Side-chain swaps in a minibinder for a viral minor tail protein

Our target was a viral minor tail protein, or possibly one domain of it: MAVFKKTEIVDGRQFTGGAQNGTNLVQWILSGGGQAMWYSAYRKAPESIVLNRSISPLGFDKVYVGDWIIRKQDGEFIALRPQDLDSEGYEIQ

The starting binder was a small helical protein: DEEEMSLEEILKRIAKMSKKDRAFVLAFIAIFFEIKPEDDDIDKKEFMKYFKKMLKKNAKMQGIDPEVVKVVLSLMKILLQ

Here is the predicted structure of the unmutated complex.
């Protein structure tokens, strides 16, 4: 059995929190043709970015401080928790 | 009155929206249910202030038509009852 590795370089950015960082990320996603919104913390709900990954009526991902947003080669934006980067095959460059 | 849209009018306006505008509306409805206050003695005024602030901020980022914002606000008033 042969094992192969194919590497693709993608743009990923970490949500570090705060209105400026959140706004910058939303604008980055919008400029790339994605859809997202930033929400400040409110009561028990933590600060988040709501990321629309699909056309499905309920296809929203929640992005919390510490999470990464990755623009895939096909142009789709996805969210990954930092602990899931390795298992999903991502390596920070 | 013209200031209060019925749910039927709201749905009609949503049906006429672009796919992008509808996605904006759906995202705000989803977050509304996630963060809506669970008890009735709270701060509906405080929640409306927060929600309206977030709505306006995100609408500005995306260049959303004020009519879309009006639809979201009208829907929120119904849901908050």
């Amino acid at each position: 059995m042969a094992v192969f590795k194919k590497t693709e370089i993608v743009d990923g950015r970490q949500f570090t929190g705060g209105a400026q960082n959140g706004t910058n990320l939303v604008q980055w996603i919008l400029s790339g043709g994605g859809q997202a919104m930033w929400y400040s913390a409110y009561r028990k709900a933590p600060e988040s970015i709501v990321l629309n990954r699909s056309i499905s009526p309920l296809g929203f991902d929640k992005v919390y401080v510490g999470d990464w947003i990755i623009r895939k080669q096909d142009g789709e934006f996805i969210a990954l928790r930092p602990q899931d980067l390795d298992s999903e095959g991502y390596e920070i460059q | 009155d013209e200031e209060e849209m019925s749910l039927e009018e709201i749905l009609k306006r949503i049906a006429k929206m672009s796919k992008k505008d509808r996605a904006f509306v759906l995202a705000f409805i989803a977050i509304f249910f996630e963060i809506k206050p669970e008890d009735d003695d709270i701060d509906k005024k405080e929640f409306m202030k927060y929600f309206k602030k977030m709505l306006k901020k995100n609408a500005k980022m995306q260049g959303i038509d004020p009519e879309v914002v009006k639809v979201v606000l009208s829907l929120m008033k119904i849901l908050l009852q």

The site centred on a target strand running from Gln35 to Tyr39 and the loop after it, with a helix to one side and neighbouring strands to the other. The binder met it with its second and third helices. Every structure and outcome here was computed, so statements about binding are predictions and not measurements. Each candidate was compared with the baseline, the best design up to that point, and every swap was in the binder.

We begin with Lys19Arg and Phe24Glu, following which the complex was predicted to show impaired binding. Position 19 had no steady contact either way. Phe24, in the second helix, had rested on the target's Met37, while glutamate found no lasting partner. Losing that hydrophobic cover was the likely cost, though the swaps were not separated.

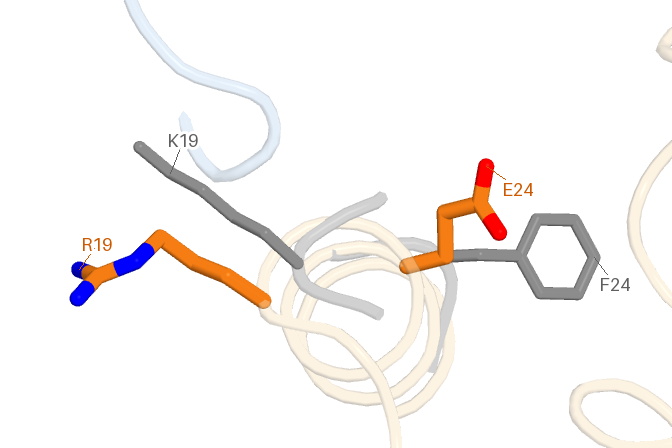
Phe24Glu and Lys19Arg, with the old binder laid onto the new pose, old side chains gray and new ones orange; target residues, blue elsewhere, are too distant to be drawn. Here and below, any dashes link polar atoms that lie close in one sampled model; the text counts only contacts that most of the models share.

Phe28Tyr was predicted to weaken binding. The ring still lay against the target's Met37 and Tyr39, and its hydroxyl added a hydrogen bond to Tyr39. However, the binder's Ala27 left the target's Phe60. Perhaps the new bond did not repay the cost of accommodating a hydroxyl.

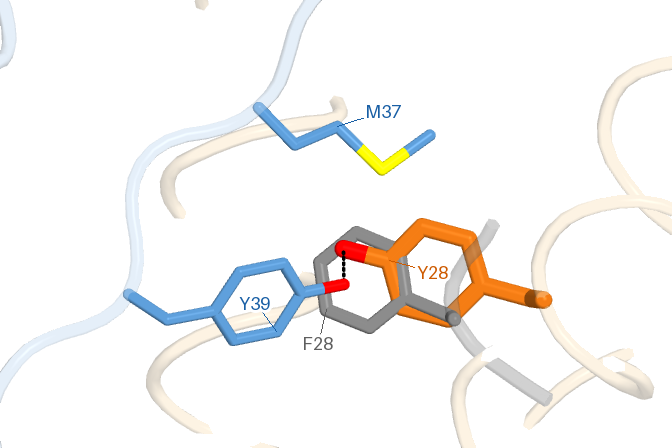
Phe28Tyr with the target's Met37 and Tyr39.

With Phe24Leu and Asp43Glu, the modelled interaction was strongly disfavoured. Glu43 formed a salt bridge with the target's Arg43, but Leu24 gave up the target's Met37 and only grazed its Gln35. Leucine is hydrophobic too, so the ring's size and shape may have been what counted.

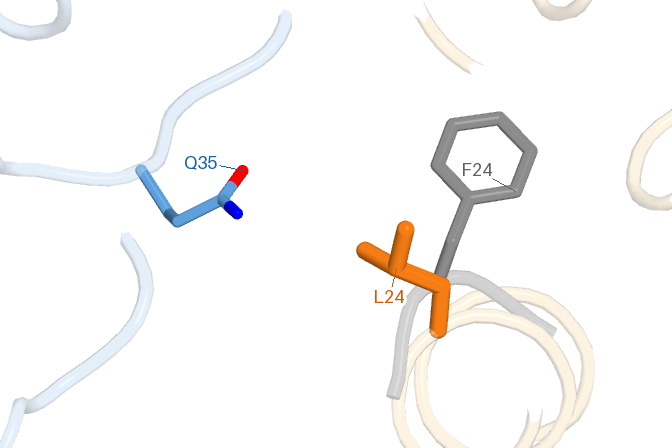
Phe24Leu near the target's Gln35, with the old binder laid onto the new pose.

We next evaluated Met54Leu, and this binder was predicted to bind far more weakly than the baseline. Met54, in the third helix, had stretched across the target's Trp38, Tyr39 and Ser40. With leucine, no reliable pose emerged. A shorter, branched chain presumably could not follow the surface as flexible methionine did.

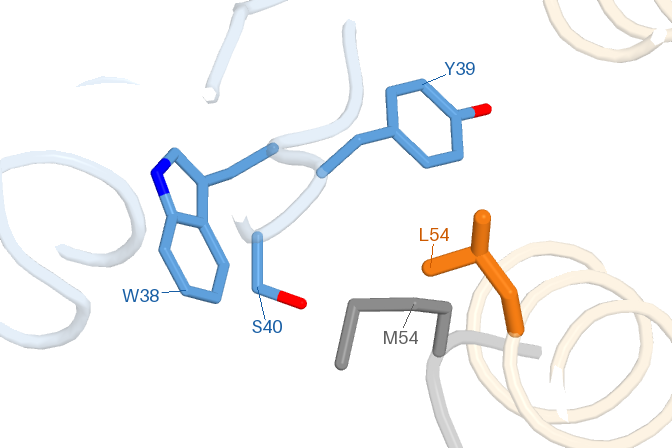
Met54Leu with the target's Trp38, Tyr39 and Ser40.

Following Phe24Gly and Phe47Trp, predicted binding was severely impaired. Trp47 kept phenylalanine's contact with the target's Tyr42 and added a backbone hydrogen bond. Glycine, which tends to destabilise helices, had nothing to lay on the target's Met37. Suspicion again fell on position 24, without clearing the tryptophan.

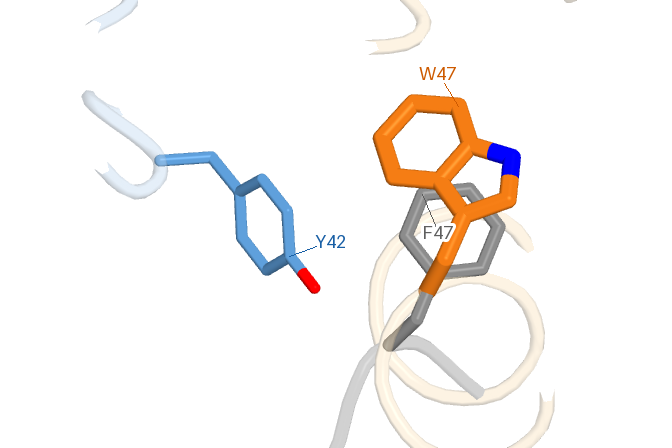
Phe47Trp with the target's Tyr42.

Phe28Gln with Met61Tyr left predicted binding about unchanged. Gln28 traded packing on the target's Met37 and Tyr39 for a hydrogen bond to Tyr39. On the target's helix, Tyr61 kept methionine's contact with Thr23 but lost Val26. Both swaps may have been harmless, or one may have offset the other, and the baseline stayed.

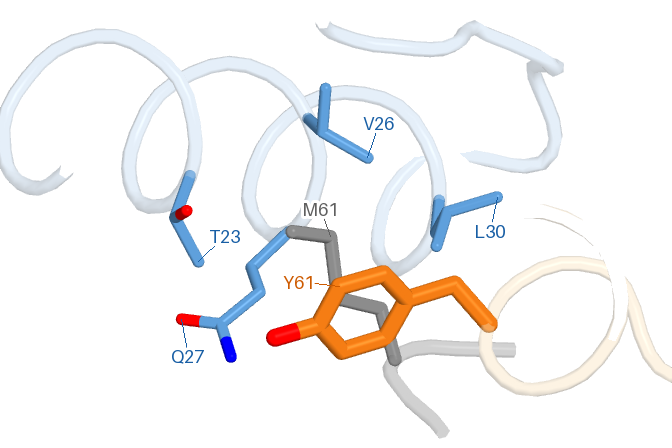
Met61Tyr with the target's Thr23, Val26, Gln27 and Leu30.

Under Tyr50His and Met54Ile, the computed interaction was heavily disfavoured. Tyr50 had leaned on the target's Tyr42 and hydrogen-bonded to its Ser40 backbone, next to the patch under Met54. The candidate had no dependable pose. Histidine's shorter reach or isoleucine's branching could each have been responsible.

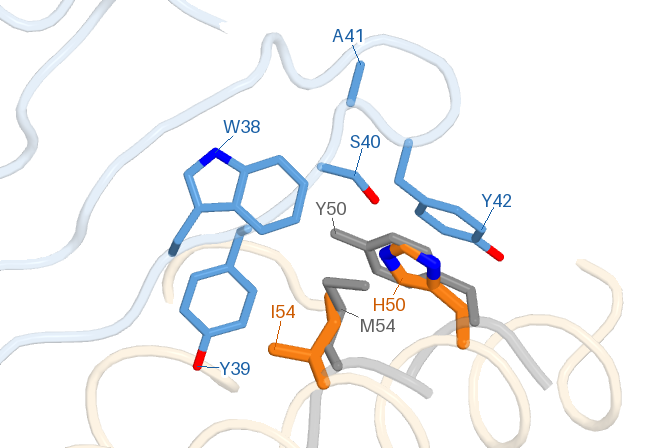
Met54Ile and Tyr50His with the target's stretch from Trp38 to Tyr42.

Then came Asn58Leu, a binder expected to bind much more weakly than the baseline. Asn58 had touched the target's Met37 and hydrogen-bonded to its Trp38 backbone. Leucine is similar in size but cannot make that bond, and the pose became uncertain. The strand's backbone apparently needed a polar partner.

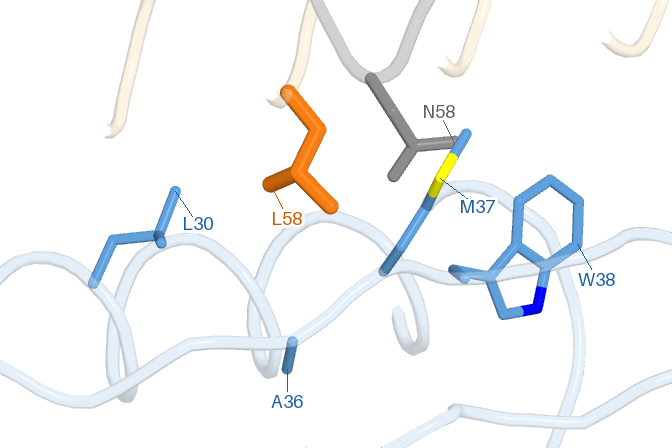
Asn58Leu with the target's Leu30, Ala36, Met37 and Trp38.

Following Glu34Gly and Asn58Asp, the modelled complex showed greatly impaired binding. No trustworthy pose was found. Glycine removed the side chain that had formed a salt bridge with the target's Lys62. Aspartate kept asparagine's shape but brought a charge and could not donate a hydrogen bond. Either change might have been enough.

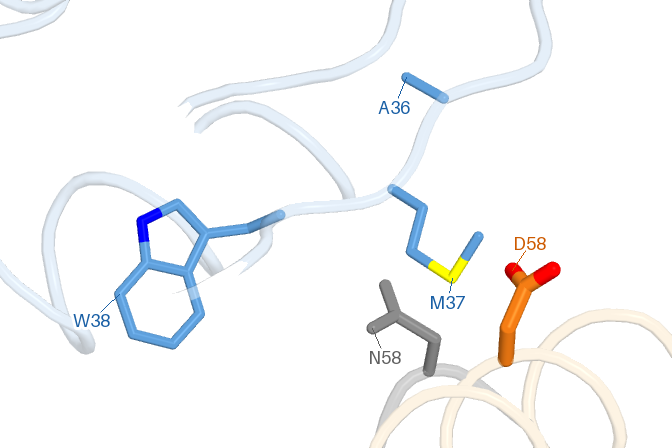
Asn58Asp with the target's Ala36, Met37 and Trp38.

Ile35Val with Met61Glu weakened predicted binding. Position 35 only brushed the target's Tyr42, before and after. Glu61 gained hydrogen bonds involving the target's Thr23 and Gln27 but lost methionine's contact with Val26. A charge may have been a poor fit beside that partly hydrophobic helix.

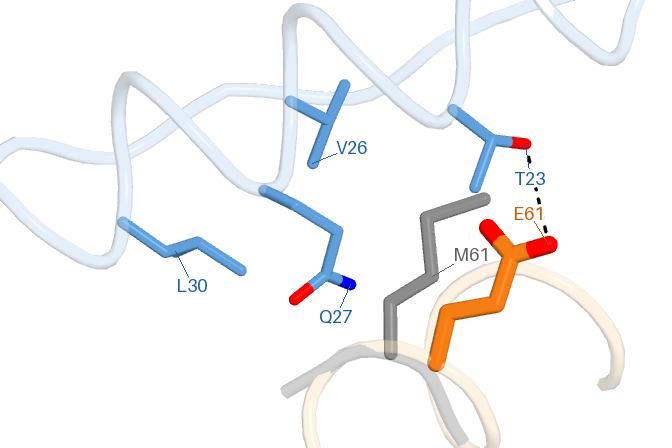
Met61Glu with the target's Thr23, Val26, Gln27 and Leu30.

With Ile31Thr and Met54Lys, the predicted interaction was sharply disfavoured. Ile31 had sat against the target's Tyr39 and Val50, so both swaps made hydrophobic contacts more polar, and the binder could not be placed with confidence. Lysine is long and unbranched like methionine, but its charge would probably be costly to bury.

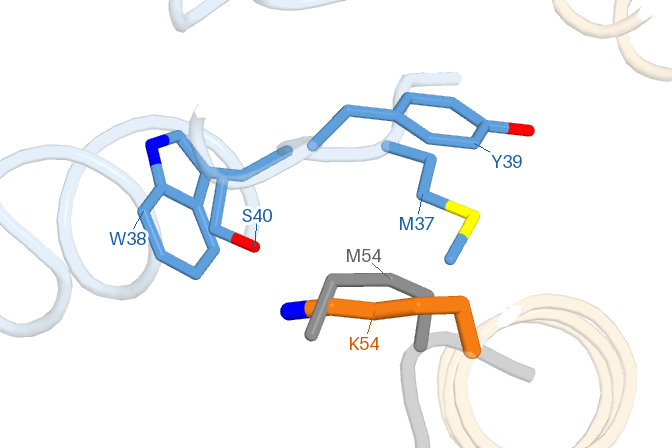
Met54Lys with the target's Met37, Trp38, Tyr39 and Ser40.

We then evaluated Leu26Ile and Glu46Asp, and this binder was predicted to bind more strongly than the baseline. Leu26 had only skimmed the target's Pro57 and Phe60, whereas isoleucine settled against its Leu58. Glu46 had hardly reached the target's Tyr42 and Arg43, whereas the shorter aspartate hydrogen-bonded to Tyr42. Both seemed to firm up loose edges while preserving their chemistry, though neither could take sole credit. The pair became part of the baseline.

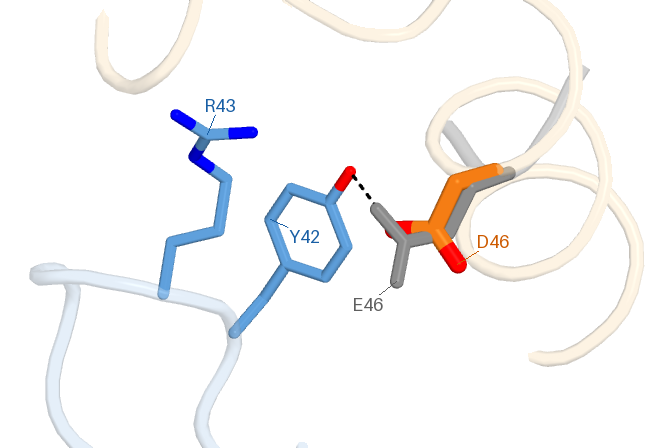
Glu46Asp with the target's Tyr42 and Arg43.

Following Ala30Leu and Asn58Gln, predicted binding was essentially unchanged. Leu30 of the binder lay on the target's Phe60, as alanine had. Gln58 retained both the contact with the target's Met37 and the bond to its Trp38 backbone, supporting the idea that a neutral amide suited this position. Contacts elsewhere were reshuffled, and neither swap was kept.

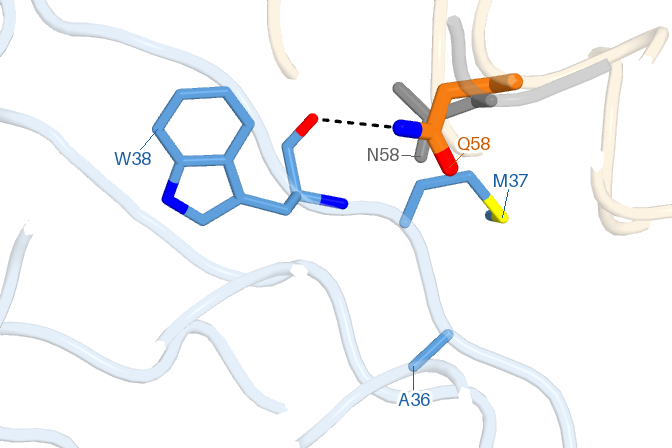
Asn58Gln with the target's Ala36, Met37 and Trp38.

Ile31Trp with Met61Glu was predicted to weaken binding. The bulky tryptophan stayed on the target's Tyr39 but lost its Val50. Glu61 again exchanged the target's Val26 for polar contacts with Thr23 and Gln27. Glutamate had now featured in two weaker candidates, though never alone.

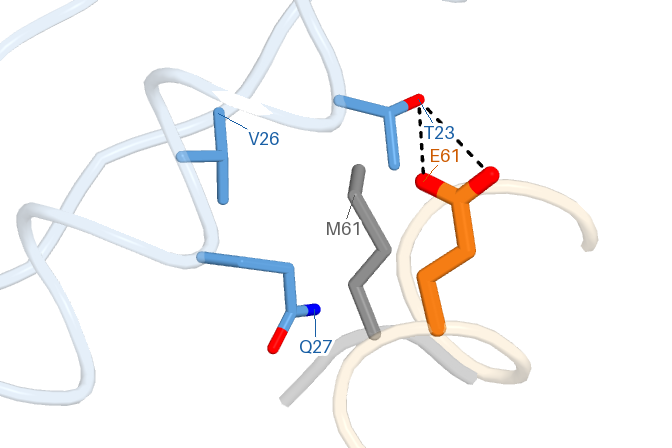
Met61Glu with the target's Thr23, Val26 and Gln27.

Under Lys19Ile, the computed interaction was favoured. Lysine had made no lasting contact, and neither had arginine earlier. Isoleucine rested on Pro57 in a target loop, plausibly extending the hydrophobic interface, since a proline ring offers a nonpolar face. This swap joined Leu26Ile and Glu46Asp in the baseline.

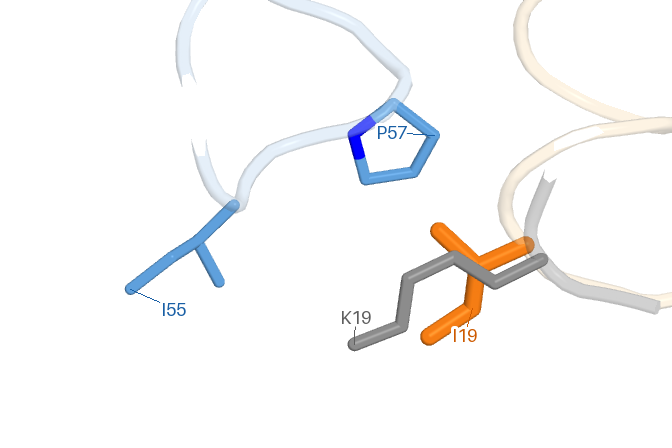
Lys19Ile with the target's Ile55 and Pro57.

Next we evaluated Gln62His, which was expected to bind more weakly than the baseline. Histidine kept glutamine's contacts with the target's Leu30 and Ala36 backbone, and also engaged its Met37 and Gln35. But the pose shifted, breaking the contact of the binder's Ile26 with the target's Leu58 and the salt bridge from Glu34 to the target's Lys62. The rigid ring may have fitted locally at the expense of distant contacts.

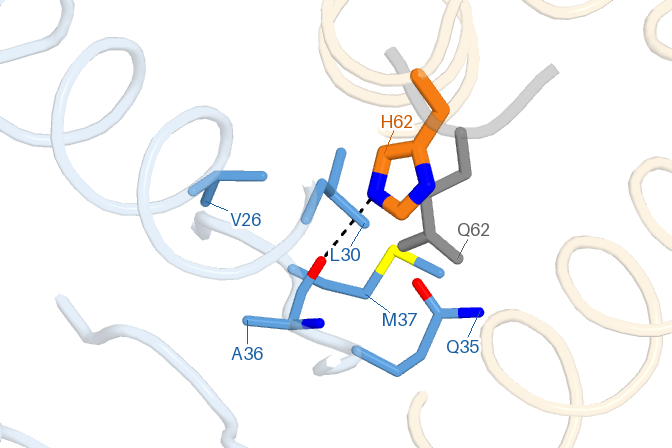
Gln62His with the target's Val26, Leu30, Gln35, Ala36 and Met37.

Following Ala27Asn and Ile42Val, the complex was predicted to show impaired binding. Asn27 kept alanine's backbone hydrogen bond with the target's Tyr39, added bonds to its Tyr39, Asn52 and Val50 backbone, and pressed against its Met37, Val50 and Phe60. Position 42 had no steady contact either way. Burying an amide can be costly, but these contacts did not reveal which swap hurt.

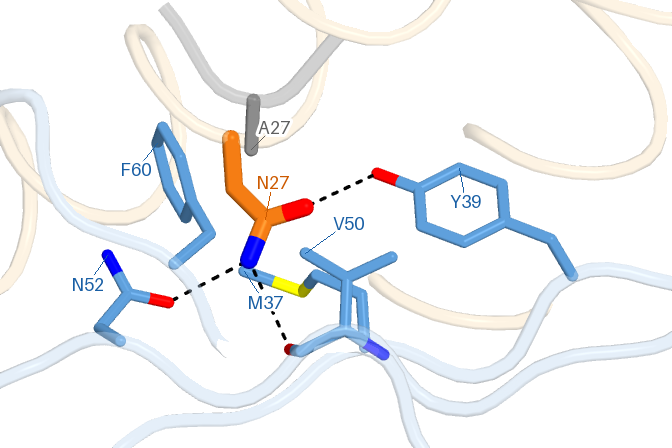
Ala27Asn with the target's Met37, Tyr39, Val50, Asn52 and Phe60.

Phe28Leu weakened predicted binding. Phenylalanine had spanned the target's Met37 and Tyr39, while leucine reached only Met37. The salt bridge from the binder's Asp46 to the target's Arg43 also went. Losing Tyr39 may have mattered, although the tyrosine variant had shown that touching it was not sufficient.

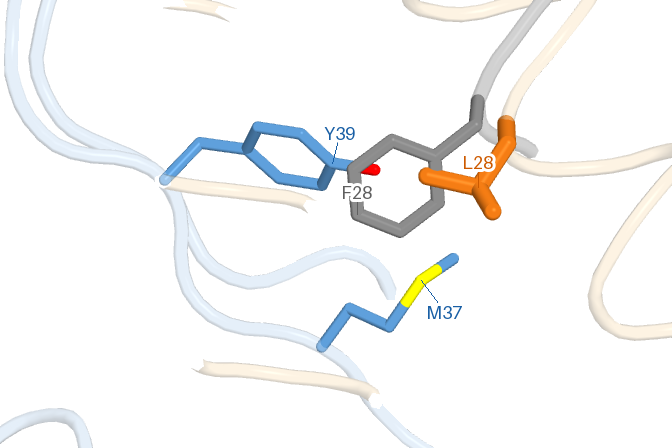
Phe28Leu with the target's Met37 and Tyr39.

With Ile42Val alone, the modelled interaction was disfavoured. Valine touched the target's Arg43, where isoleucine had made no steady contact, but the binder's neighbouring Asp43 lost its salt bridge to that arginine. The effect may have been indirect, through the positioning of the third helix. It also meant that Ala27Asn could not be assigned the blame for the earlier pair.

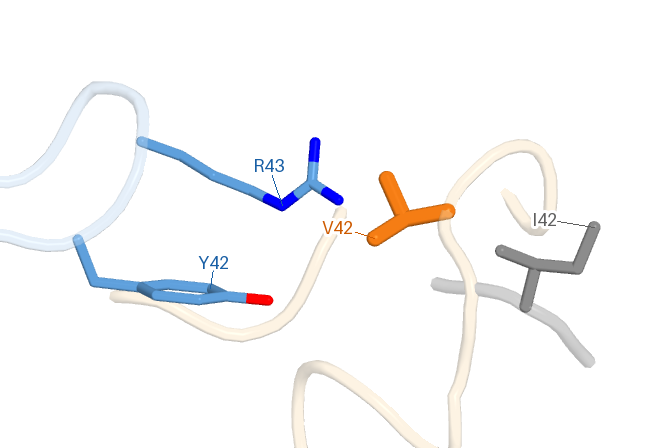
Ile42Val with the target's Tyr42 and Arg43, the old binder laid onto the new pose.

The best design overall carried Lys19Ile, Leu26Ile and Glu46Asp. It had a confidently modelled interface and was predicted to bind far better than the start: DEEEMSLEEILKRIAKMSIKDRAFVIAFIAIFFEIKPEDDDIDKKDFMKYFKKMLKKNAKMQGIDPEVVKVVLSLMKILLQ

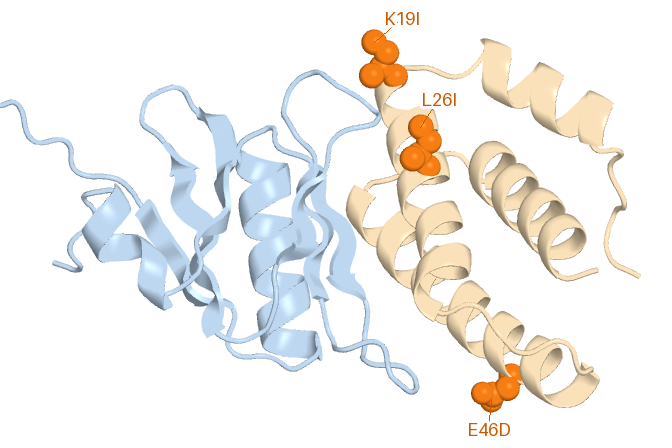
The whole final complex, with the target pale blue, the binder pale orange and the side chains that differ from the start as orange spheres.

So what did this target want? The predictions favoured hydrophobic cover over its strand from Met37 to Tyr39, supplied by the binder's Phe24, Phe28, Ile31 and Met54. Every candidate that replaced Phe24 or Met54 fared worse, with the evidence cleanest for Met54. They also favoured a neutral amide at binder position 58 for the target's Trp38 backbone, and glutamine over histidine at position 62. The binder's Phe47 and Tyr50 lay on the target's Tyr42 and Met61 on its helix, though none was tested alone.

The predicted gains came at the edges. Isoleucines at binder positions 19 and 26 met the target's Pro57 and Leu58, while Asp46 joined Asp43 at the target's Tyr42 and Arg43 loop. Glu34 supplied another acid opposite the target's Lys62. The predictions argued against shrinking the central aromatics to leucine or glycine, branching position 54, putting charge on hydrophobic patches, or trimming Ile42 because it looked idle. Extra hydrogen bonds often failed to improve a candidate, and the changes that were favoured added contacts at the rim while leaving the centre intact.